The starting design was a nanobody (VHH) set against a glutathione-specific gamma-glutamylcyclotransferase from Burkholderiales. It sat side-on, meeting the target mostly with its framework. All structures here were predicted, and each outcome was computed from the modelled interface rather than measured.

Target sequence: MKRTPKPSPLTREFLQSGDYIRSFAKIPGQWWTREQLEASLDHMLAQRPDPFAPVWIFAYGSLIWNPLIHTAEQQQATLRGWHRSFCMKLTAGRGTPEQPGRMLALARGREMSATTGIAFRLREEELREELLIVWMREMIGGTYLPLWQDVRLADGRLVQSIVFVMTPAQPWYETDTSVATVAPIIANATGHLGHNIDYLLELDDALASQHIHDPYISDLIAAVRAYGSDI

Starting nanobody: QVQLQESGGGLVQPGGSLRLSCAASGTIISKNIMGWYRQAPGKERELVASITSDGKTKYAESVEGRFTISRDNVKNTLYLQMNSLKPEDTAMYYCRDLVSSSWGQGTQVTVSS

A model of the two together, with the target as the first chain:
């Protein structure tokens, strides 16, 4: 019997109302305020490499199947030098302090490493508003590092994109991202936003629907299914 | 809170000139990267000129040589001198502090014979 993943509880209204931020109020941790999220976004925009070129967002995780933003254009895209990794420790959302989960990020790889995902182009007139929605969902814990990176679109264009990554300097970075370590963690963790395994199952479905192959994700799916009896 | 007030738009014949002004409060123009944007009917909003805190200017290819961005740090005011205007320059024009998210109401420029 195969587990059907539960849809994400995140909606545009949940983020915009402030209810998402409030959902962390009773959970131990250092959670950013609206003002801190805005300051981080403003700093990122001040570092925009070319203000005459459009802004893109590179999606490699939940933004693929649940972007929640208004976009002008989207294409499959490739980012070099980074790879998918469950290197973020979760003590909220899809885990708890007592039983932490793991969340997807991009980790630094060899120079020939590449990640295939989806790039979304934002309209200039709504840029900050739409990016704030992304910041609320991605930066609430201050755990990702937002970067400007060039990504290669399927049509061959090289575009400037915002990418959320992790390095060992970031809070909650976990060095051991092996399938053997991560699989039992994902299989068992749950939190106020749902089960950790439902994230992985939705990711697998989204990558398959986009015809994206990621061997790490494939191996992790296989291990989680072999490890857990209810999968 | 940042407030930006554009003015100086109007109806002008092709080849004519206009000077747009943007009065700013809640921000210091000389400390920020400032820009003029425009949005024609049915088009996305686009940056046409920028000026950095140290005074370096850049222009979209479509307006280079015809438009000049400048500022008056005493008045905290940004300007766009638009010369040799073309029908394609018809748009709503906005000034913006690229550090902040605020958009002004804009000022309409219409180039028509």
């Amino acid at each position: 019997m195969k587990r059907t993943p539960k849809p994400s509880p995140l909606t545009r209204e949940f983020l915009q109302s402030g209810d998402y931020i409030r959902s962390f109020a009773k959970i131990p941790g250092q959670w950013w305020t609206r003002e801190q999220l805005e300051a981080s976004l403003d700093h990122m925009l001040a570092q925009r490499p070319d203000p005459f070129a459009p802004v893109w967002i590179f999606a490699y995780g939940s933004l693929i199947w649940n972007p929640l933003i208004h976009t002008a254009e989207q294409q499959q895209a490739t980012l070099r030098g980074w790879h998918r990794s469950f290197c973020m420790k979760l003590t909220a959302g899809r885990g708890t302090p007592e039983q932490p989960g793991r969340m997807l990020a991009l980790a630094r790889g060899r120079e020939m490493s590449a990640t295939t995902g989806i790039a979304f182009r934002l309209r200039e007139e709504e840029l900050r508003e739409e990016l704030l929605i992304v910041w609320m969902r991605e930066m609430i814990g201050g755990t990702y590092l937002p970067l400007w990176q060039d990504v290669r679109l399927a049509d061959g264009r090289l575009v400037q994109s915002i990418v959320f990554v992790m390095t060992p300097a970031q809070p909650w970075y976990e060095t051991d991202t092996s399938v053997a370590t991560v699989a039992p963690i994902i299989a068992n963790a749950t939190g106020h936003l749902g089960h950790n395994i439902d994230y992985l199952l939705e990711l697998d479905d989204a990558l398959a629907s986009q015809h994206i192959h990621d061997p790490y994700i494939s191996d992790l799916i296989a291990a989680v299914r072999a490890y857990g009896s209810d999968i | 809170q940042v407030q930006l007030q554009e003015s100086g738009g109007g109806l002008v014949q092709p080849g004519g000139s206009l000077r747009l002004s943007c009065a700013a409060s809640g921000t210091i123009i000389s400390k920020n990267i400032m820009g003029w944007y425009r949005q024609a009917p049915g088009k996305e909003r686009e940056l046409v000129a920028s000026i950095t805190s140290d005074g370096k200017t850049k222009y979209a290819e479509s307006v280079e040589g015809r438009f000049t961005i400048s500022r008056d740090n005493v008045k905290n005011t940004l300007y766009l001198q638009m010369n040799s205007l073309k029908p394609e320059d018809t748009a709503m024009y906005y000034c913006r502090d690229l550090v902040s998210s605020s958009w002004g109401q804009g000022t309409q420029v219409t180039v028509s014979s």

Binder residues L47, K58, A60 and L98 gathered around P51 and F52 in a target loop. At a second patch, binder E44 formed a salt bridge with target R121 and lay against R123, while binder Y37 met target E124. The binder's R45 and W103 hydrogen-bonded to target E125, and its S101 rested on target R128. Each design below was built from, and compared with, the best one up to that point, called the incumbent. All substitutions were in the binder.

## Design 1: S100→T

S100 in CDR3 only grazed target R128. Replacing it with threonine was predicted to destabilize the complex severely. The variant could not be placed reliably on the target, so no contacts were available to explain the cost of an added methyl group. The starting design remained the incumbent.

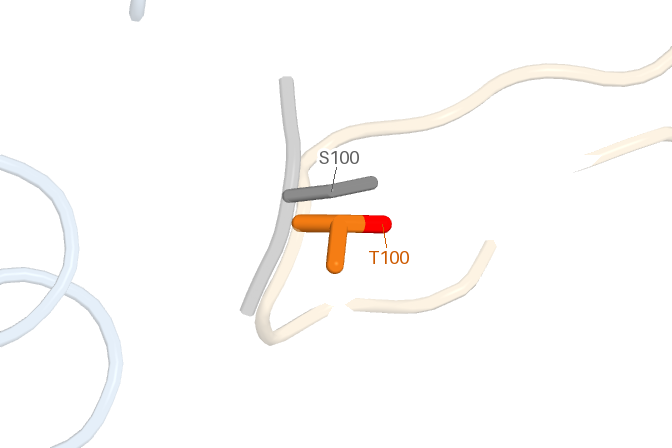
S100→T with the old side chain in gray and the new in orange; target residues, otherwise blue, are too distant to be drawn. Throughout, dashed lines are the polar contacts of just the one model drawn; a bond that most other predictions lack is treated as absent in the text.

## Design 2: I33→L/V99→T

I33 in CDR1 had no consistent partner, and V99 in CDR3 lightly brushed D42 and A46 on a target helix. Together the substitutions were computed to be highly unfavorable. No dependable pose emerged, and the loss could not be assigned to either change. Neither was kept.

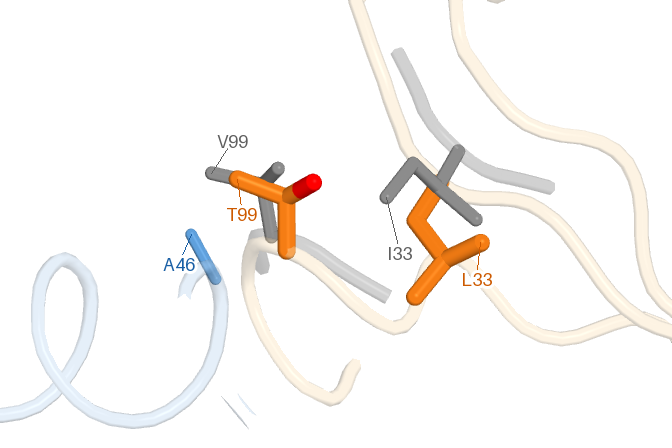
I33→L/V99→T near target A46.

## Design 3: L98→M

L98 in CDR3 lay against target P51. Methionine in its place was predicted to destabilize the complex greatly and was discarded. The binding arrangement became uncertain. Possibly the branched leucine fitted beside the proline ring in a way that a longer, more flexible chain could not.

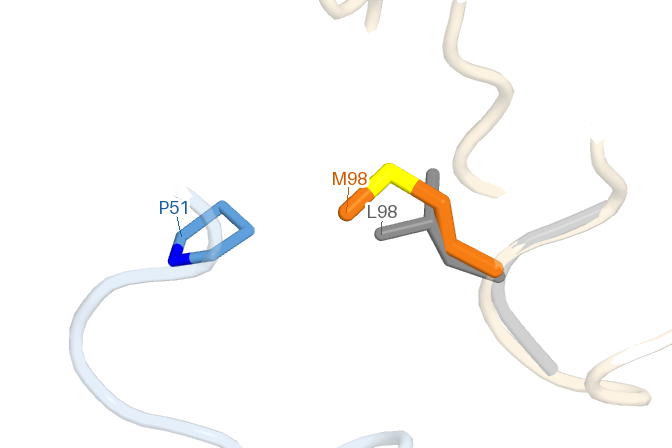
L98→M beside target P51, with the variant laid onto the earlier pose.

## Design 4: D54→G

D54 in CDR2 made no lasting contact with the target. The change to glycine was computed to be highly favorable, and this design became the incumbent. G54 had no regular partner either, so direct contacts did not explain the gain. Glycine allows backbone angles that other residues resist, which may have let CDR2 settle better, and removing a negative charge could also have helped.

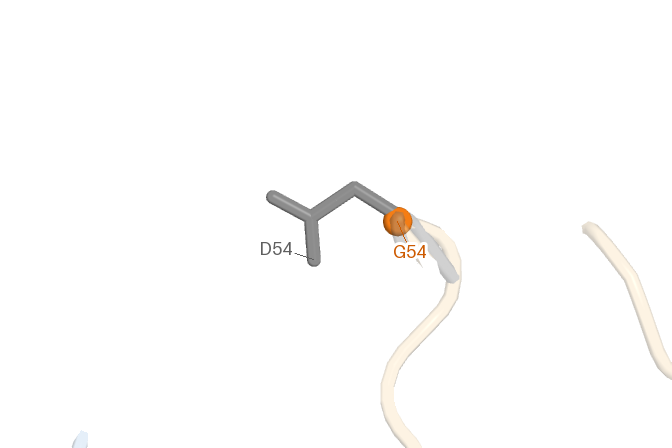
D54→G, with the old binder laid onto the new pose and no target residue near enough to draw.

## Design 5: V99→Y

In the incumbent, V99 of CDR3 nestled against D42, L45 and A46 of the target helix. A large destabilization was predicted when tyrosine replaced it, so valine stayed. Y99 reached only target A46, suggesting that the long aromatic side chain could not occupy the spot that suited a compact aliphatic one.

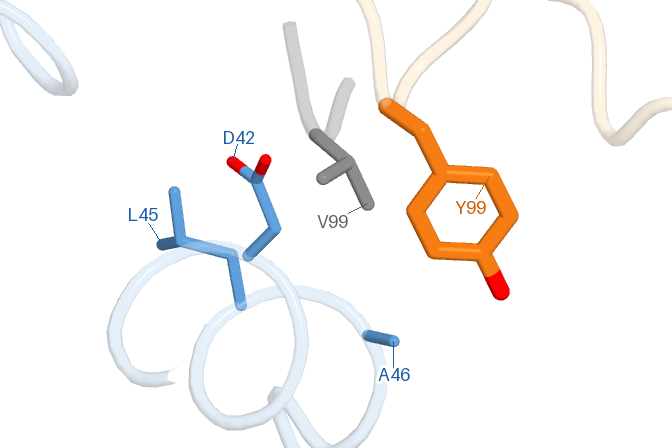
V99→Y with target D42, L45 and A46.

## Design 6: I33→L/T52→N

I33 in CDR1 by now touched target A46, R48 and P51, whereas T52 in CDR2 had no persistent contact. The pair of substitutions was predicted to stabilize the complex, and both joined G54 in the incumbent. L33 kept the same neighbors as isoleucine, and N52 likewise held no regular contact in this model. Leucine's different branching may have improved the fit, but the contacts did not show which change was responsible.

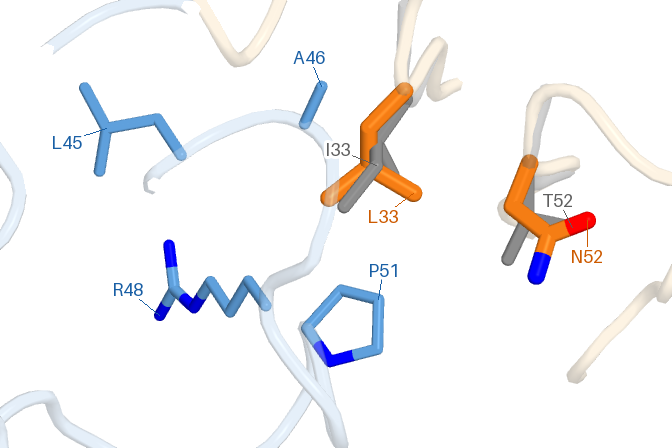
I33→L/T52→N with target L45, A46, R48 and P51.

## Design 7: S50→L/V99→H

S50 in CDR2 rested on target P51, and V99 in CDR3 on target D42, L45 and A46. This combination was computed to be very unfavorable and was dropped. L50 reached target F52 as well as P51, but H99 left the helix patch and made a backbone hydrogen bond to target R128. Binder L33 lost target R48, while binder Y37 picked up target E124. Losing valine's nonpolar fit was a plausible cause, although L50 may have contributed.

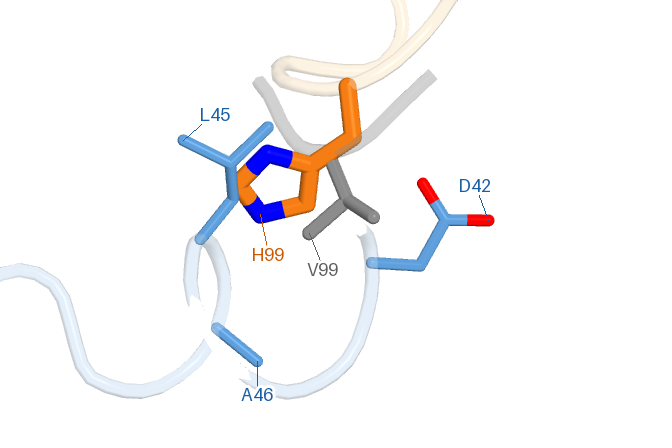
V99→H with target D42, L45 and A46.

## Design 8: V99→T

Here threonine alone replaced V99, which sat against target D42, L45 and A46. The substitution was predicted to destabilize the complex sharply, leaving the incumbent unchanged. T99 retained only target D42, and a new hydrogen bond from binder S53 to target Q47 did not compensate. Threonine has nearly the shape of valine, with a hydroxyl in place of a methyl, so the site beside target L45 and A46 appeared to need nonpolar character as well as small size.

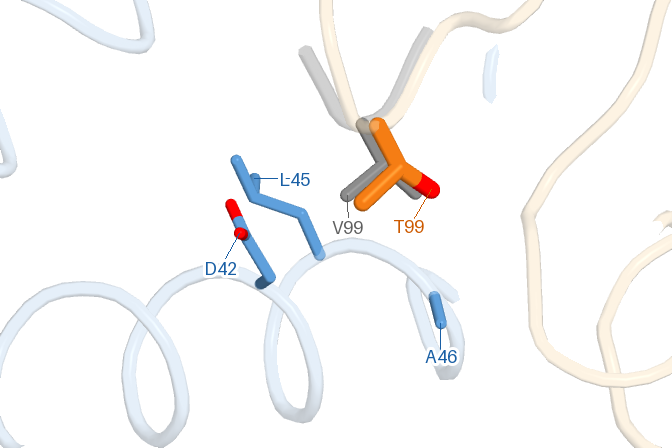
V99→T beside target D42, L45 and A46.

## Design 9: L98→W

L98 in CDR3 made only glancing contact with target P51 in the incumbent. Tryptophan there was computed to be strongly unfavorable and was not adopted. The model offered no trustworthy placement for this variant. Taken with the methionine result, this suggested that leucine's particular shape mattered, perhaps for holding CDR3 in position, and that hydrophobicity alone was insufficient.

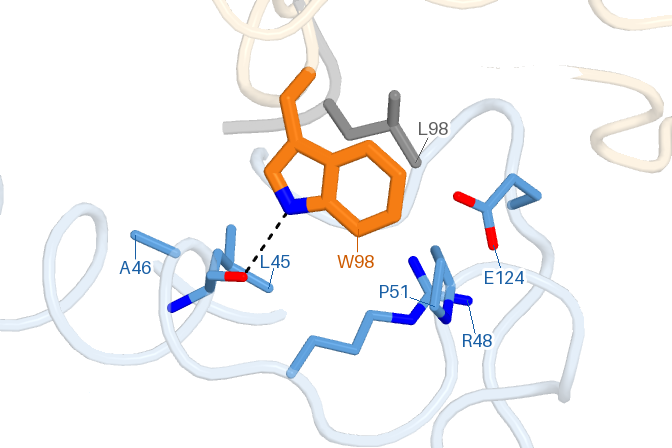
L98→W with target L45, A46, R48, P51 and E124.

## Design 10: L33→S

L33 in CDR1 spanned target A46, R48 and P51, where the helix runs into the loop. Serine was predicted to destabilize the complex, and leucine was retained. S33 no longer engaged the target, and the nanobody shifted. Binder S50 left target P51, while framework Y37 and E44 regained their original contacts with target E124, R121 and R123. A short polar side chain probably could not fill the space at this junction.

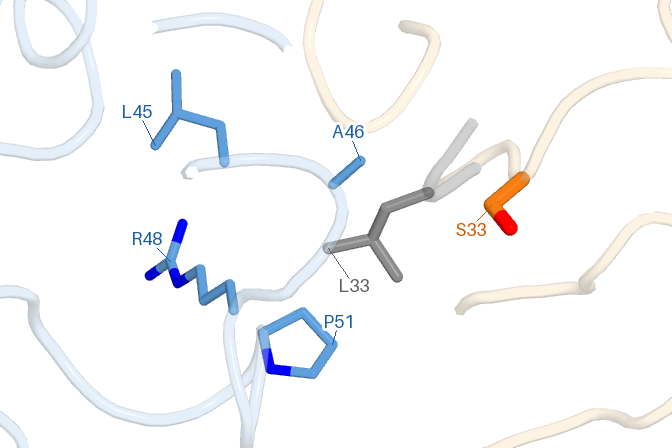
L33→S with target L45, A46, R48 and P51.

## Design 11: S100→T

S100 in CDR3 had no regular target partner in the incumbent, which carried L33, N52 and G54. On this background threonine was computed to be favorable, and it was carried forward. T100 also lacked a consistent contact, so any benefit was presumably indirect, perhaps through the conformation of CDR3. The same substitution had been very unfavorable in the starting design, showing how much a predicted effect can depend on the rest of the sequence.

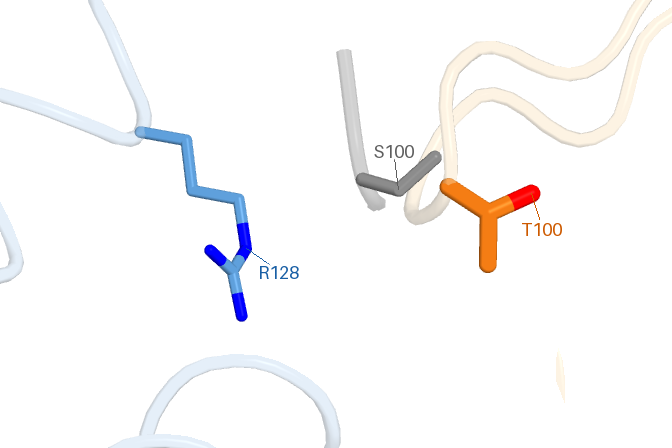
S100→T near target R128.

## Design 12: L33→H/V99→H

L33 in CDR1 contacted target A46, R48 and P51, and V99 in CDR3 covered target D42, L45 and A46. Histidines at both positions were predicted to destabilize the complex heavily, and the incumbent stood. H33 merely skimmed target P51, and H99 kept only A46. The nanobody moved, restoring the framework contacts with target R121, R123 and E124. Binder S50 lost target P51, and binder N52 lost the contact and hydrogen bond it had by then formed with target Q47. Polar rings likely suited these aliphatic positions poorly, though their separate effects were not resolved.

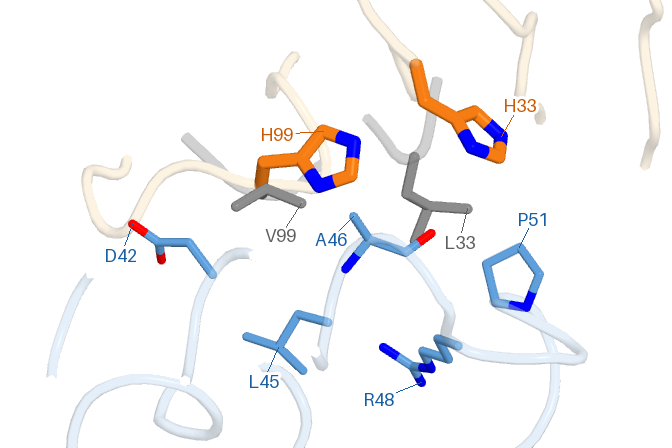
L33→H/V99→H with target D42, L45, A46, R48 and P51.

## Design 13: K31→S/K58→Q

K31 in CDR1 just reached target A46. K58 in CDR2 lay along target D50 and F52 and formed a salt bridge with D50. Replacing both lysines was computed to be unfavorable, so both were kept. S31 still brushed target A46, while Q58 stayed against target F52 and hydrogen-bonded to the backbone of P49. Binder R96 gained a salt bridge with target E124, but binder L33 and N52 lost target A46 and Q47, respectively. The missing charge pair with target D50 was a likely cause, although K58→Q was not tested alone.

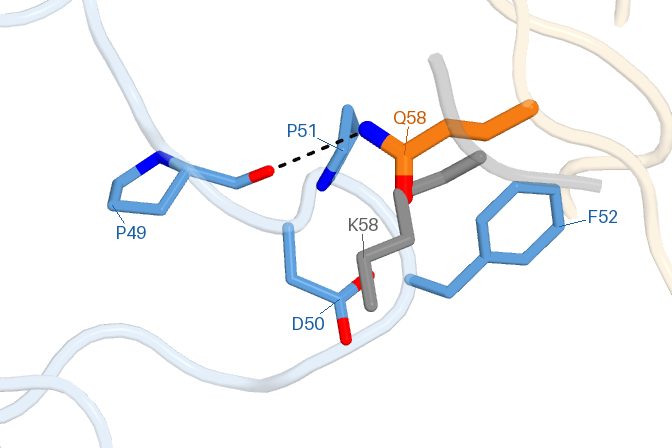
K58→Q with target P49, D50, P51 and F52.

## Design 14: S50→F

S50 in CDR2 touched target P51. Phenylalanine was predicted to leave the stability of the complex about the same, and the incumbent kept serine. F50 spread across target P49, D50, P51 and F52, and binder K56 added a hydrogen bond to the backbone of target P49. The broader contact brought no clear gain, perhaps because accommodating the ring cost as much as it returned.

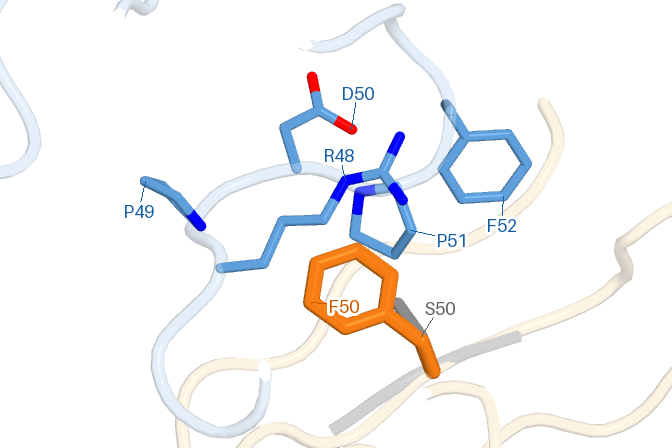
S50→F with target R48, P49, D50, P51 and F52.

## Design 15: S50→I

The same serine, against target P51, was changed to isoleucine. The computed effect was very unfavorable, and the substitution was rejected. I50 touched target P51 and F52, and binder R96 formed a salt bridge with target E124. However, binder L33 came away from target A46, and binder N52 lost its hold on target Q47. Size alone could not account for this, since phenylalanine was tolerated. Isoleucine's branch next to the backbone may have crowded the interface where a flat ring could turn aside.

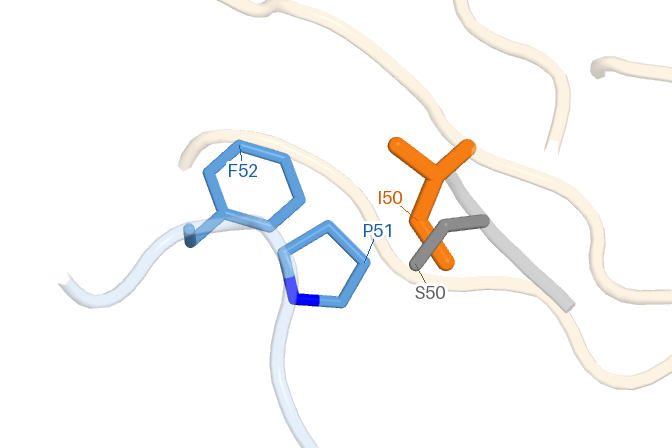
S50→I beside target P51 and F52.

## The resulting design

The best design overall was design 11, carrying I33→L/T52→N/D54→G/S100→T. These substitutions together were predicted to stabilize the complex greatly relative to the start, and the interface was modelled with confidence.

Final nanobody: QVQLQESGGGLVQPGGSLRLSCAASGTIISKNLMGWYRQAPGKERELVASINSGGKTKYAESVEGRFTISRDNVKNTLYLQMNSLKPEDTAMYYCRDLVTSSWGQGTQVTVSS

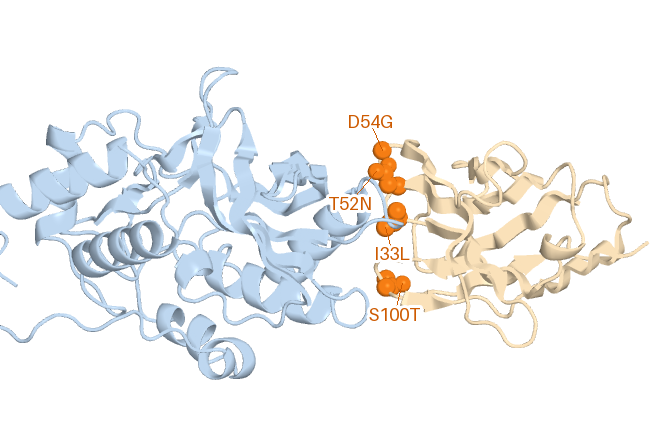
The whole final complex, with the target in pale blue, the binder in pale orange and the side chains that differ from the start as orange spheres.

## What this target wants from a binder

The predictions favored a binder centered on the target's helix end and adjoining loop, from D42 to F52. Compact aliphatic side chains carried much of this interface: binder V99 against target D42, L45 and A46, binder L33 across A46, R48 and P51, and binder L98 beside P51. Framework L47 and A60 completed the nonpolar surface around target P51 and F52.

CDR2 supplied the polar contacts. Binder N52 hydrogen-bonded to the target backbone at Q47 and R48, and binder S53 did so at A46. Binder K56 lay against target P49, and a positive K58 paired with target D50. Binder position 50 accepted serine or phenylalanine. Away from direct contact, the predictions favored glycine at binder position 54, and threonine at 100 only in the later background.

The models argued against bulky or polar residues at binder position 99, methionine or tryptophan at 98, serine at 33 and isoleucine at 50, and less certainly against removing the charge at 58. Added contacts around target R121 to E124 never made up for a loosened predicted hold on the helix and loop.